The target is a DUF2087 domain-containing protein from Bacillota.

Target sequence: MDQSHIITESETEKILGNYFKDGLDGKIETIPSKEKRKIILLQHIVKRFDQTKRYTEKEINEVLKGVHADYVSLRRYLIEYGFFDRNNDGSEYWMKH

Starting minibinder: NKKLSEAAFKFLERLYANFTDAKFLFKLNPSKERYEKALEAYRIFMAVYYSLLASGIMTEEQLKIMNYWAKTANRFMKKAEKLLQ

Structure prediction before any mutation:
């Protein structure tokens, strides 16, 4: 139990460091292809958002532009992996709990 | 002017989002039907991309971003085509 938790935390720190080369609040050059790595990065990226705010598509895009040029894919991943939800016409986005 | 380039970029962004949706559906469960939907969205996106690239109205930042989108779309379409052969 403790051994598997420690390895997971160490692996998370290694993965984040490999992708966020200019610091954890900076940009990444590559969006990971492997699902586990994607989830780890997305869990960190969501910390840039206010949990109580409803975002327009433009507003969420502006935050994600600070992460990567393909912010459209990042936004889709945030929905796909359950970190964010949106209404039917995509006018509002909000963090899921 | 800035308004024109911003409106054009937003239109291209929407087309790329439509392509991205089709791409994700294909990746979830590959099929000829989902490939055809991605190909349709890809062709529309690329047509507008080339028109805007040639227009000379896009900013350096917009060009950097949209060029990345085009590369991403091209790579996916090549991989998707191979999967169906």
């Amino acid at each position: 139990m403790d051994q598997s938790h420690i390895i997971t935390e160490s692996e998370t720190e290694k993965i984040l460091g490999n992708y966020f080369k200019d610091g954890l609040d900076g940009k990444i050059e590559t969006i990971p292809s492997k699902e586990k790595r994607k989830i780890i990065l997305l869990q960190h990226i969501v910390k840039r958002f206010d949990q109580t705010k409803r975002y327009t598509e433009k507003e969420i895009n502006e935050v994600l532009k600070g992460v990567h040029a393909d912010y459209v894919s990042l936004r889709r991943y945030l929905i796909e992996y359950g970190f964010f939800d949106r209404n039917n016409d995509g006018s509002e986005y909000w963090m899921k709990h | 002017n800035k308004k024109l380039s911003e409106a054009a970029f937003k239109f291209l962004e929407r087309l790329y989002a439509n392509f991205t949706d089709a791409k994700f559906l294909f990746k979830l469960n590959p099929s000829k039907e989902r490939y055809e939907k991605a190909l349709e969205a890809y062709r529309i996106f690329m047509a507008v991309y080339y028109s805007l690239l040639a227009s000379g109205i896009m900013t350096e930042e917009q060009l950097k971003i949209m060029n990345y989108w085009a590369k991403t779309a091209n790579r996916f379409m090549k991989k998707a085509e191979k999967l169906l052969q």

All structures and binding effects here are inferred by computation rather than observed.

The first mutant combines E13->S and W69->A, and the predicted effect on binding is very unfavorable. In the starting binder, E13 hydrogen-bonds to target N61 and Y71, while W69 lies against target D70 and Y71 and bonds to the backbone of target A69. With both shortened, no reliable pose emerges, perhaps because Y71 loses cover from both helices.

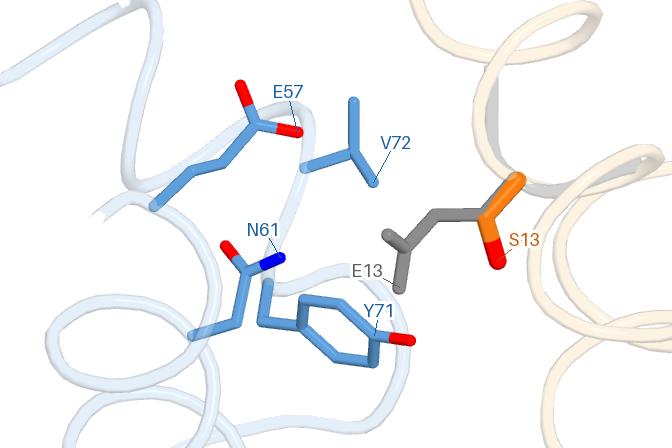
E13->S overlaid on the earlier pose near target E57, N61 and Y71, with the old side chain gray, the new one orange and target residues blue. Throughout, dashed lines are the polar contacts of just the one model drawn; the text follows the consensus of the predictions, so the two can differ.

The W69->Y mutant is predicted to bind far worse and cannot be placed with confidence. Tyrosine may be unable to reproduce the indole's hydrogen bond to the target backbone while bringing a hydroxyl that needs a partner. An aromatic ring is apparently no guarantee here.

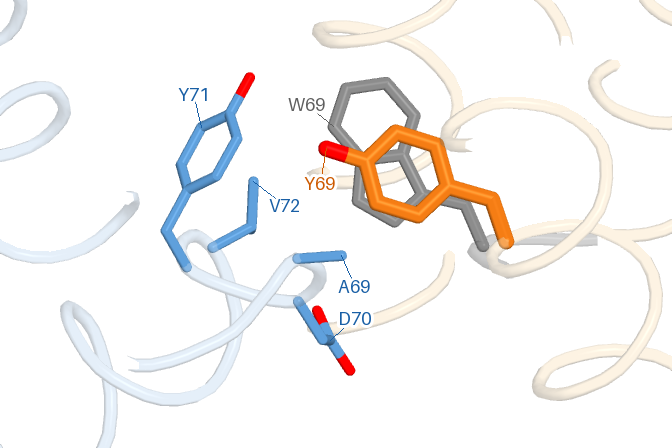
W69->Y beside target A69, D70, Y71 and V72.

Incorporating Y68->S is expected to leave affinity about unchanged. Binder Y68 hydrogen-bonds to target H68 and rests along H68, A69 and D70, which serine only grazes. New hydrogen bonds, from binder Y16 to target S73 and binder T72 to target D70, may compensate. The starting design remains the incumbent.

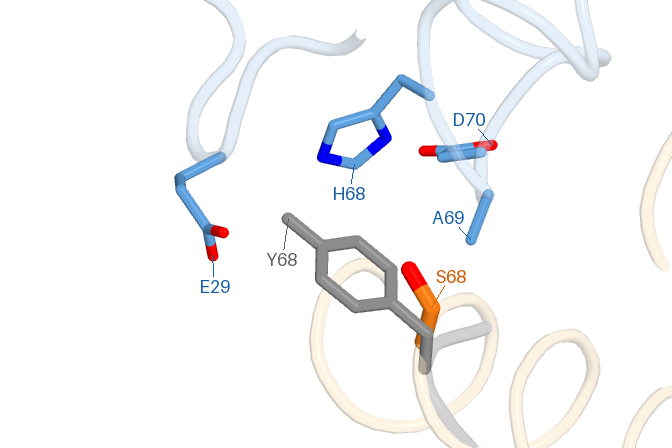
Y68->S beside target H68, A69 and D70.

With T20->E and K27->A in place, the binder is modelled as much weaker, with no dependable pose. Its T20 normally sits against target V72 and R76, whereas K27 just brushes target Y77. Glutamate might be too long and polar beside the valine, even with an arginine nearby, but the two mutations cannot be separated.

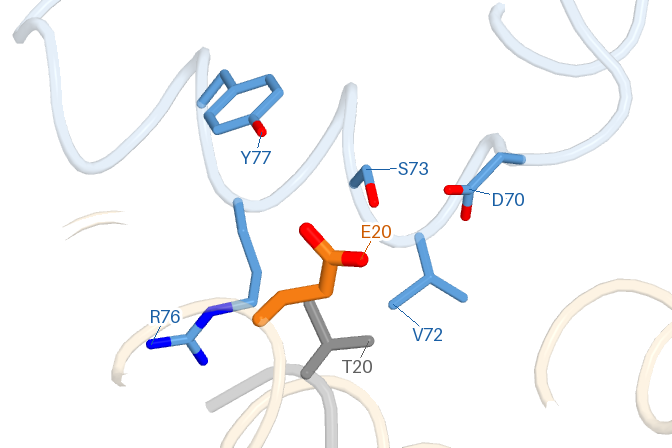
T20->E near target V72, S73, R76 and Y77.

Given F24->W and W69->H, the binder is predicted to engage the target far less readily. One mutation enlarges the ring lying on target R76 and Y77; the other puts a smaller, more polar ring where tryptophan covers target D70 and Y71. Either could be responsible, and there is no trustworthy complex to inspect.

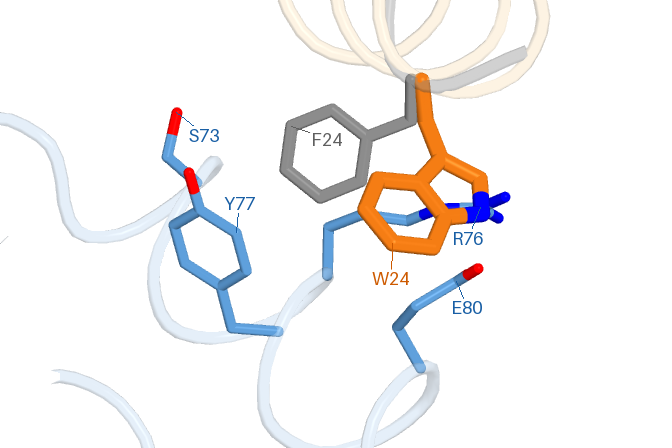
F24->W overlaid on the earlier pose near target S73, R76, Y77 and E80.

For Y50->K with W69->F, the computed effect on binding is favorable. Binder F69 gives up the bond to the target backbone and settles against target Y71 and V72, plausibly a good home for a wholly nonpolar ring. Binder K23 also gains a hydrogen bond to target S73. Position 50, on the binder's second helix, has no steady target contact before or after, but an indirect contribution remains possible. Both mutations go forward in the new incumbent.

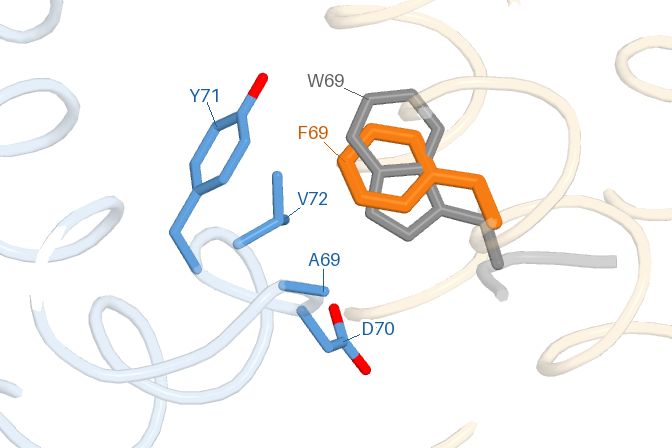
W69->F beside target A69, D70, Y71 and V72.

The mutant carrying A7->R and A17->D is predicted to bind far worse than this incumbent. Binder position 7 makes no lasting target contact either way. Binder A17 only skims target V72 and R75, whereas aspartate presses on V72 and forms salt bridges with target R75 and R76. However, it also sits near the like charge of target E57, and the hydrogen bonds from binder E13 and K23 to target N61 and S73 disappear.

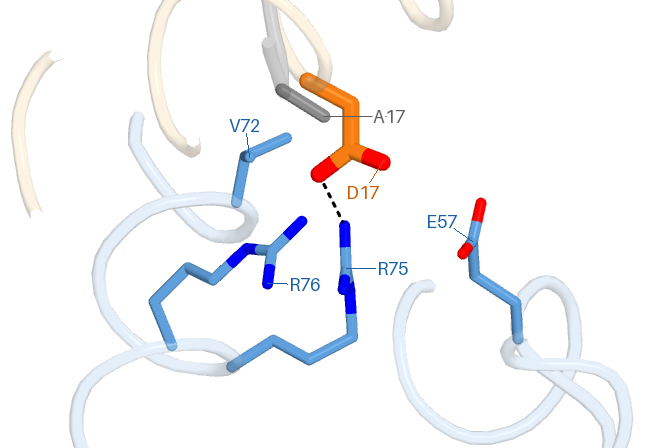
A17->D among target E57, V72, R75 and R76.

Introducing A17->D alone is expected to reduce affinity sharply, so the damage does not require A7->R. The same salt bridges form, along with a backbone hydrogen bond to target R76, and the same hydrogen bonds are lost. These contacts do not readily explain so large a drop. My guess is that stripping water from a carboxylate here costs more than the arginines repay.

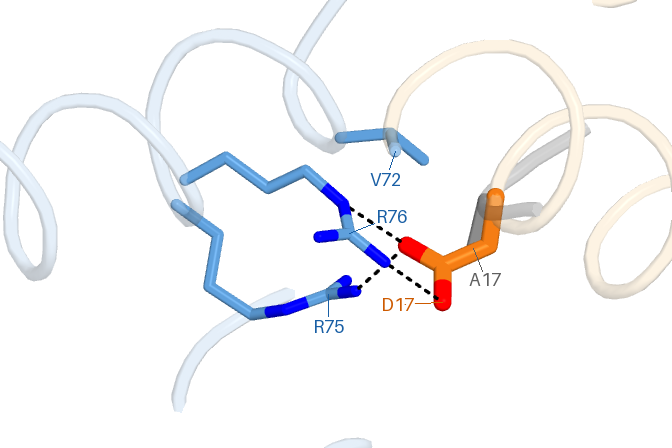
A17->D beside target V72, R75 and R76.

With F69->N in place, predicted binding is far poorer and the pose becomes uncertain. A small polar amide presumably cannot replace the broad hydrophobic face that phenylalanine offers target Y71 and V72.

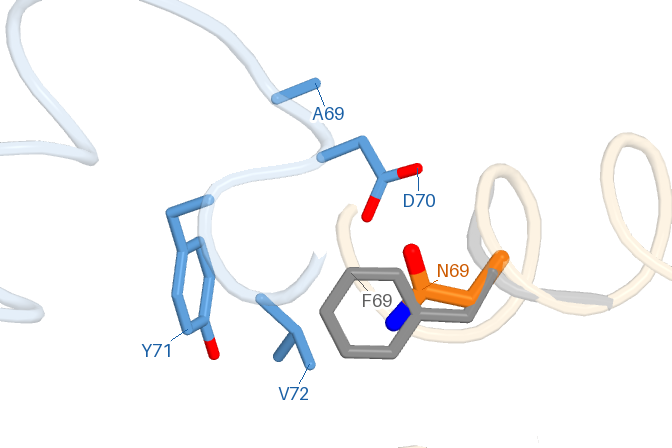
F69->N overlaid on the earlier pose near target D70, Y71 and V72.

Carrying L28->R, the binder is modelled to bind about as before. Leucine scarcely reaches target E80, while arginine forms a salt bridge with it but also approaches the positive target R76, so the charge effects may cancel. Binder T72 gains a hydrogen bond to target D70 as binder K23 loses its bond to target S73. The mutation is not kept.

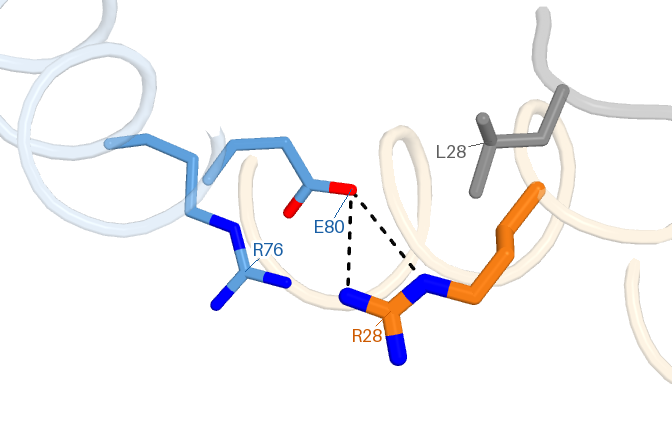
L28->R beside target R76 and E80.

Pairing E13->R with F24->M has a strongly unfavorable predicted effect, leaving no convincing pose. The first reverses the charge of a hydrogen-bond acceptor facing target N61 and Y71. The second replaces a flat ring, which in the incumbent spans target S73, R76, Y77 and E80, with a flexible chain. Either loss could matter.

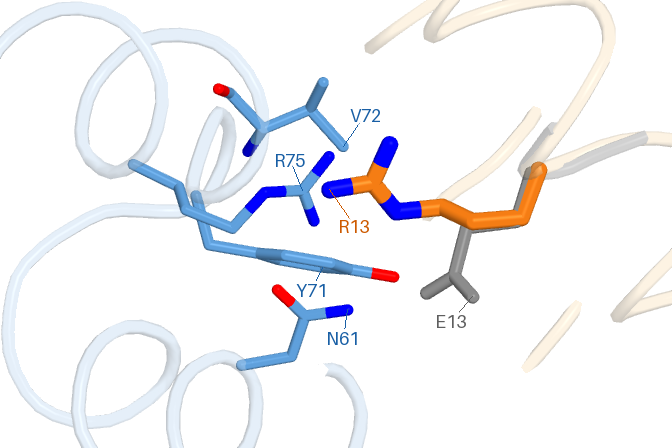
E13->R overlaid on the earlier pose near target N61, Y71 and R75.

The S51->A mutant is predicted to bind about as well as the incumbent, which stays. That fits a site on the binder's second helix where neither side chain keeps contact with the target.

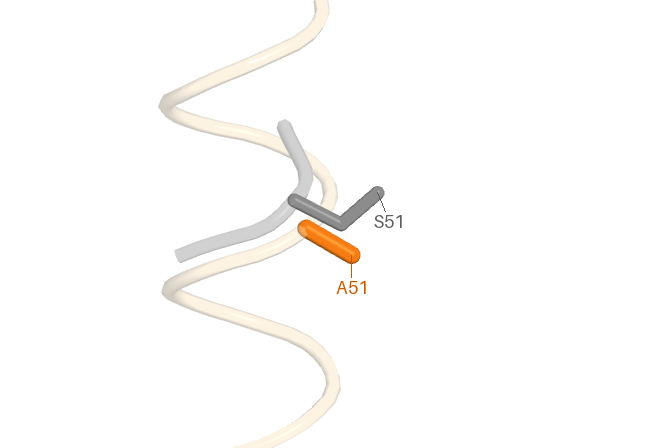
S51->A, with no target residue close enough to draw.

Incorporating E13->Y and F24->V is expected to lower affinity greatly, and the binder cannot be reliably positioned. A bulky ring replaces the carboxylate beside target Y71, and valine probably cannot reach across the target helix as phenylalanine does. Again, the blame cannot be divided.

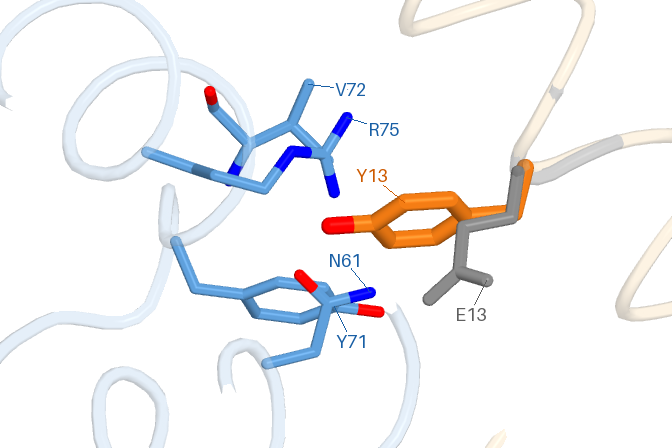
E13->Y overlaid on the earlier pose near target N61, Y71 and R75.

With D21->N and I65->V in place, the binder is computed to bind worse. Its D21 salt bridge to target R76 becomes a neutral hydrogen bond with some packing, while V65 still touches target Y71. Binder T20 gains a hydrogen bond to R76, but binder K23 and K27 lose theirs to target S73 and Y77. The missing charge is a reasonable suspect, though the shorter valine may contribute.

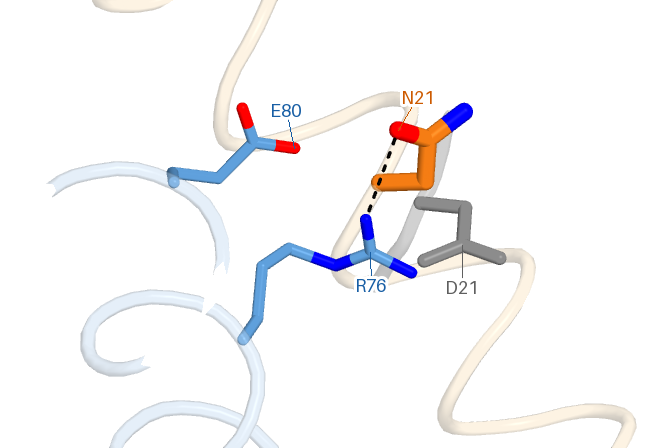
D21->N beside target R76 and E80.

Given F24->R and I65->Y, the binder is predicted to bind less readily. Its R24 makes a salt bridge with target E80 but abandons S73, R76 and Y77. Its Y65 keeps target Y71 and extends to target K65 and A69. Hydrogen bonds to target N61, S73 and Y77 also go. The new contacts may not repay the loss of the phenylalanine's packing, although neither mutation is tested alone.

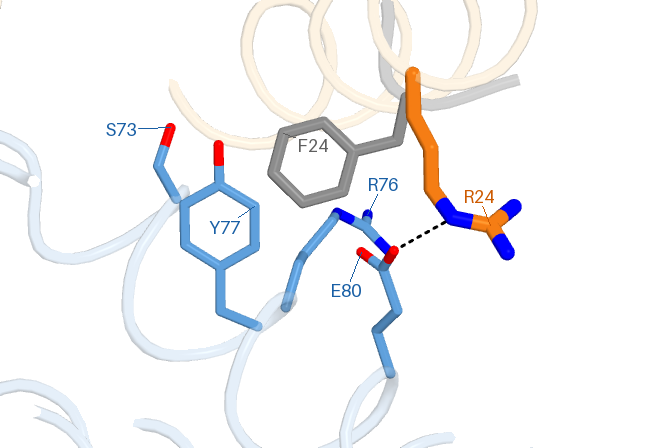
F24->R beside target S73, R76, Y77 and E80.

For Y68->A, the predicted effect is favorable. Alanine lets go of target H68 but still touches target A69. Binder F69 now reaches target D70, and binder Y16 and T72 hydrogen-bond to target S73 and D70, respectively. In exchange, binder E13, K23 and F24 lose their respective links to target N61, S73 and Y77. Removing the ring may let the binder settle against the target loop. Serine brings the same new hydrogen bonds without a gain, so alanine's greater helix preference or the different background may matter. This mutant becomes the incumbent.

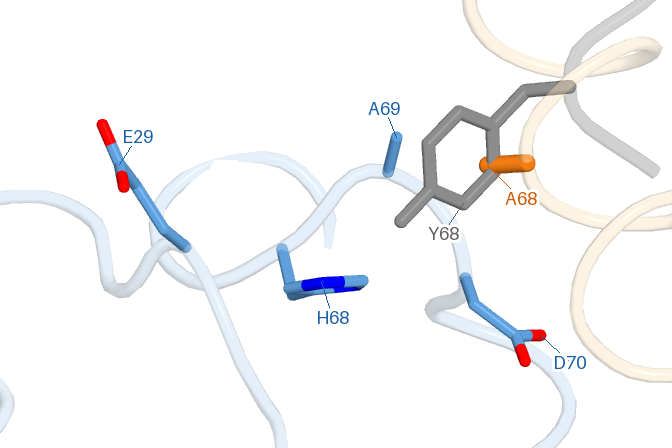
Y68->A beside target H68, A69 and D70.

The best design overall carries Y50->K, Y68->A and W69->F. It has a confidently modelled interface and is predicted to bind far better than the starting binder.

Final sequence: NKKLSEAAFKFLERLYANFTDAKFLFKLNPSKERYEKALEAYRIFMAVYKSLLASGIMTEEQLKIMNAFAKTANRFMKKAEKLLQ

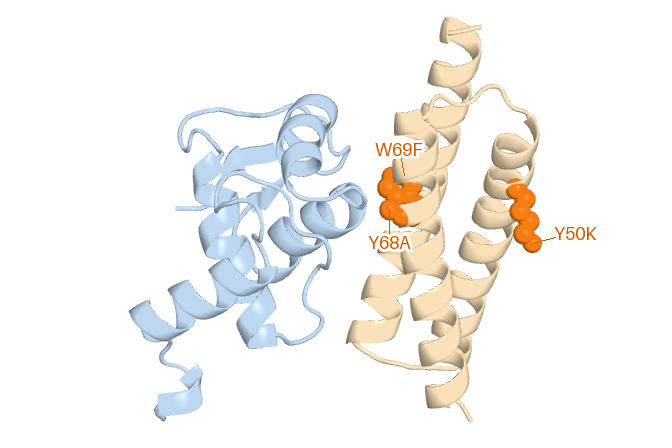
The whole final complex, with the target pale blue, the binder pale orange and side chains that differ from the start as orange spheres.

The predictions favor a binder whose first and third helices close around target D70, Y71 and V72. On the third helix, that means a nonpolar ring at 69, isoleucine at 65 against target Y71, and a small residue at 68, with T72 bonding to target D70. Phenylalanine at 69 is the best option seen, though it is only tested alongside K50.

On the first helix, they favor keeping E13 bonded to target Y71, Y16 to target D70 and S73, and a compact T20 against target V72 and R76. Binder R14 and D21 supply opposite charges for target E57 and R76, and F24 lays a ring across target R76 and E80. Support here is less direct, since R14 and Y16 are never varied and the others change only in pairs.

The predictions argue against tyrosine or asparagine at binder position 69 and aspartate at 17, while positions 28 and 51 tolerate the mutations tried. No mutant that adds a salt bridge improves predicted binding, so close fit around the target loop looks a better investment than extra charge.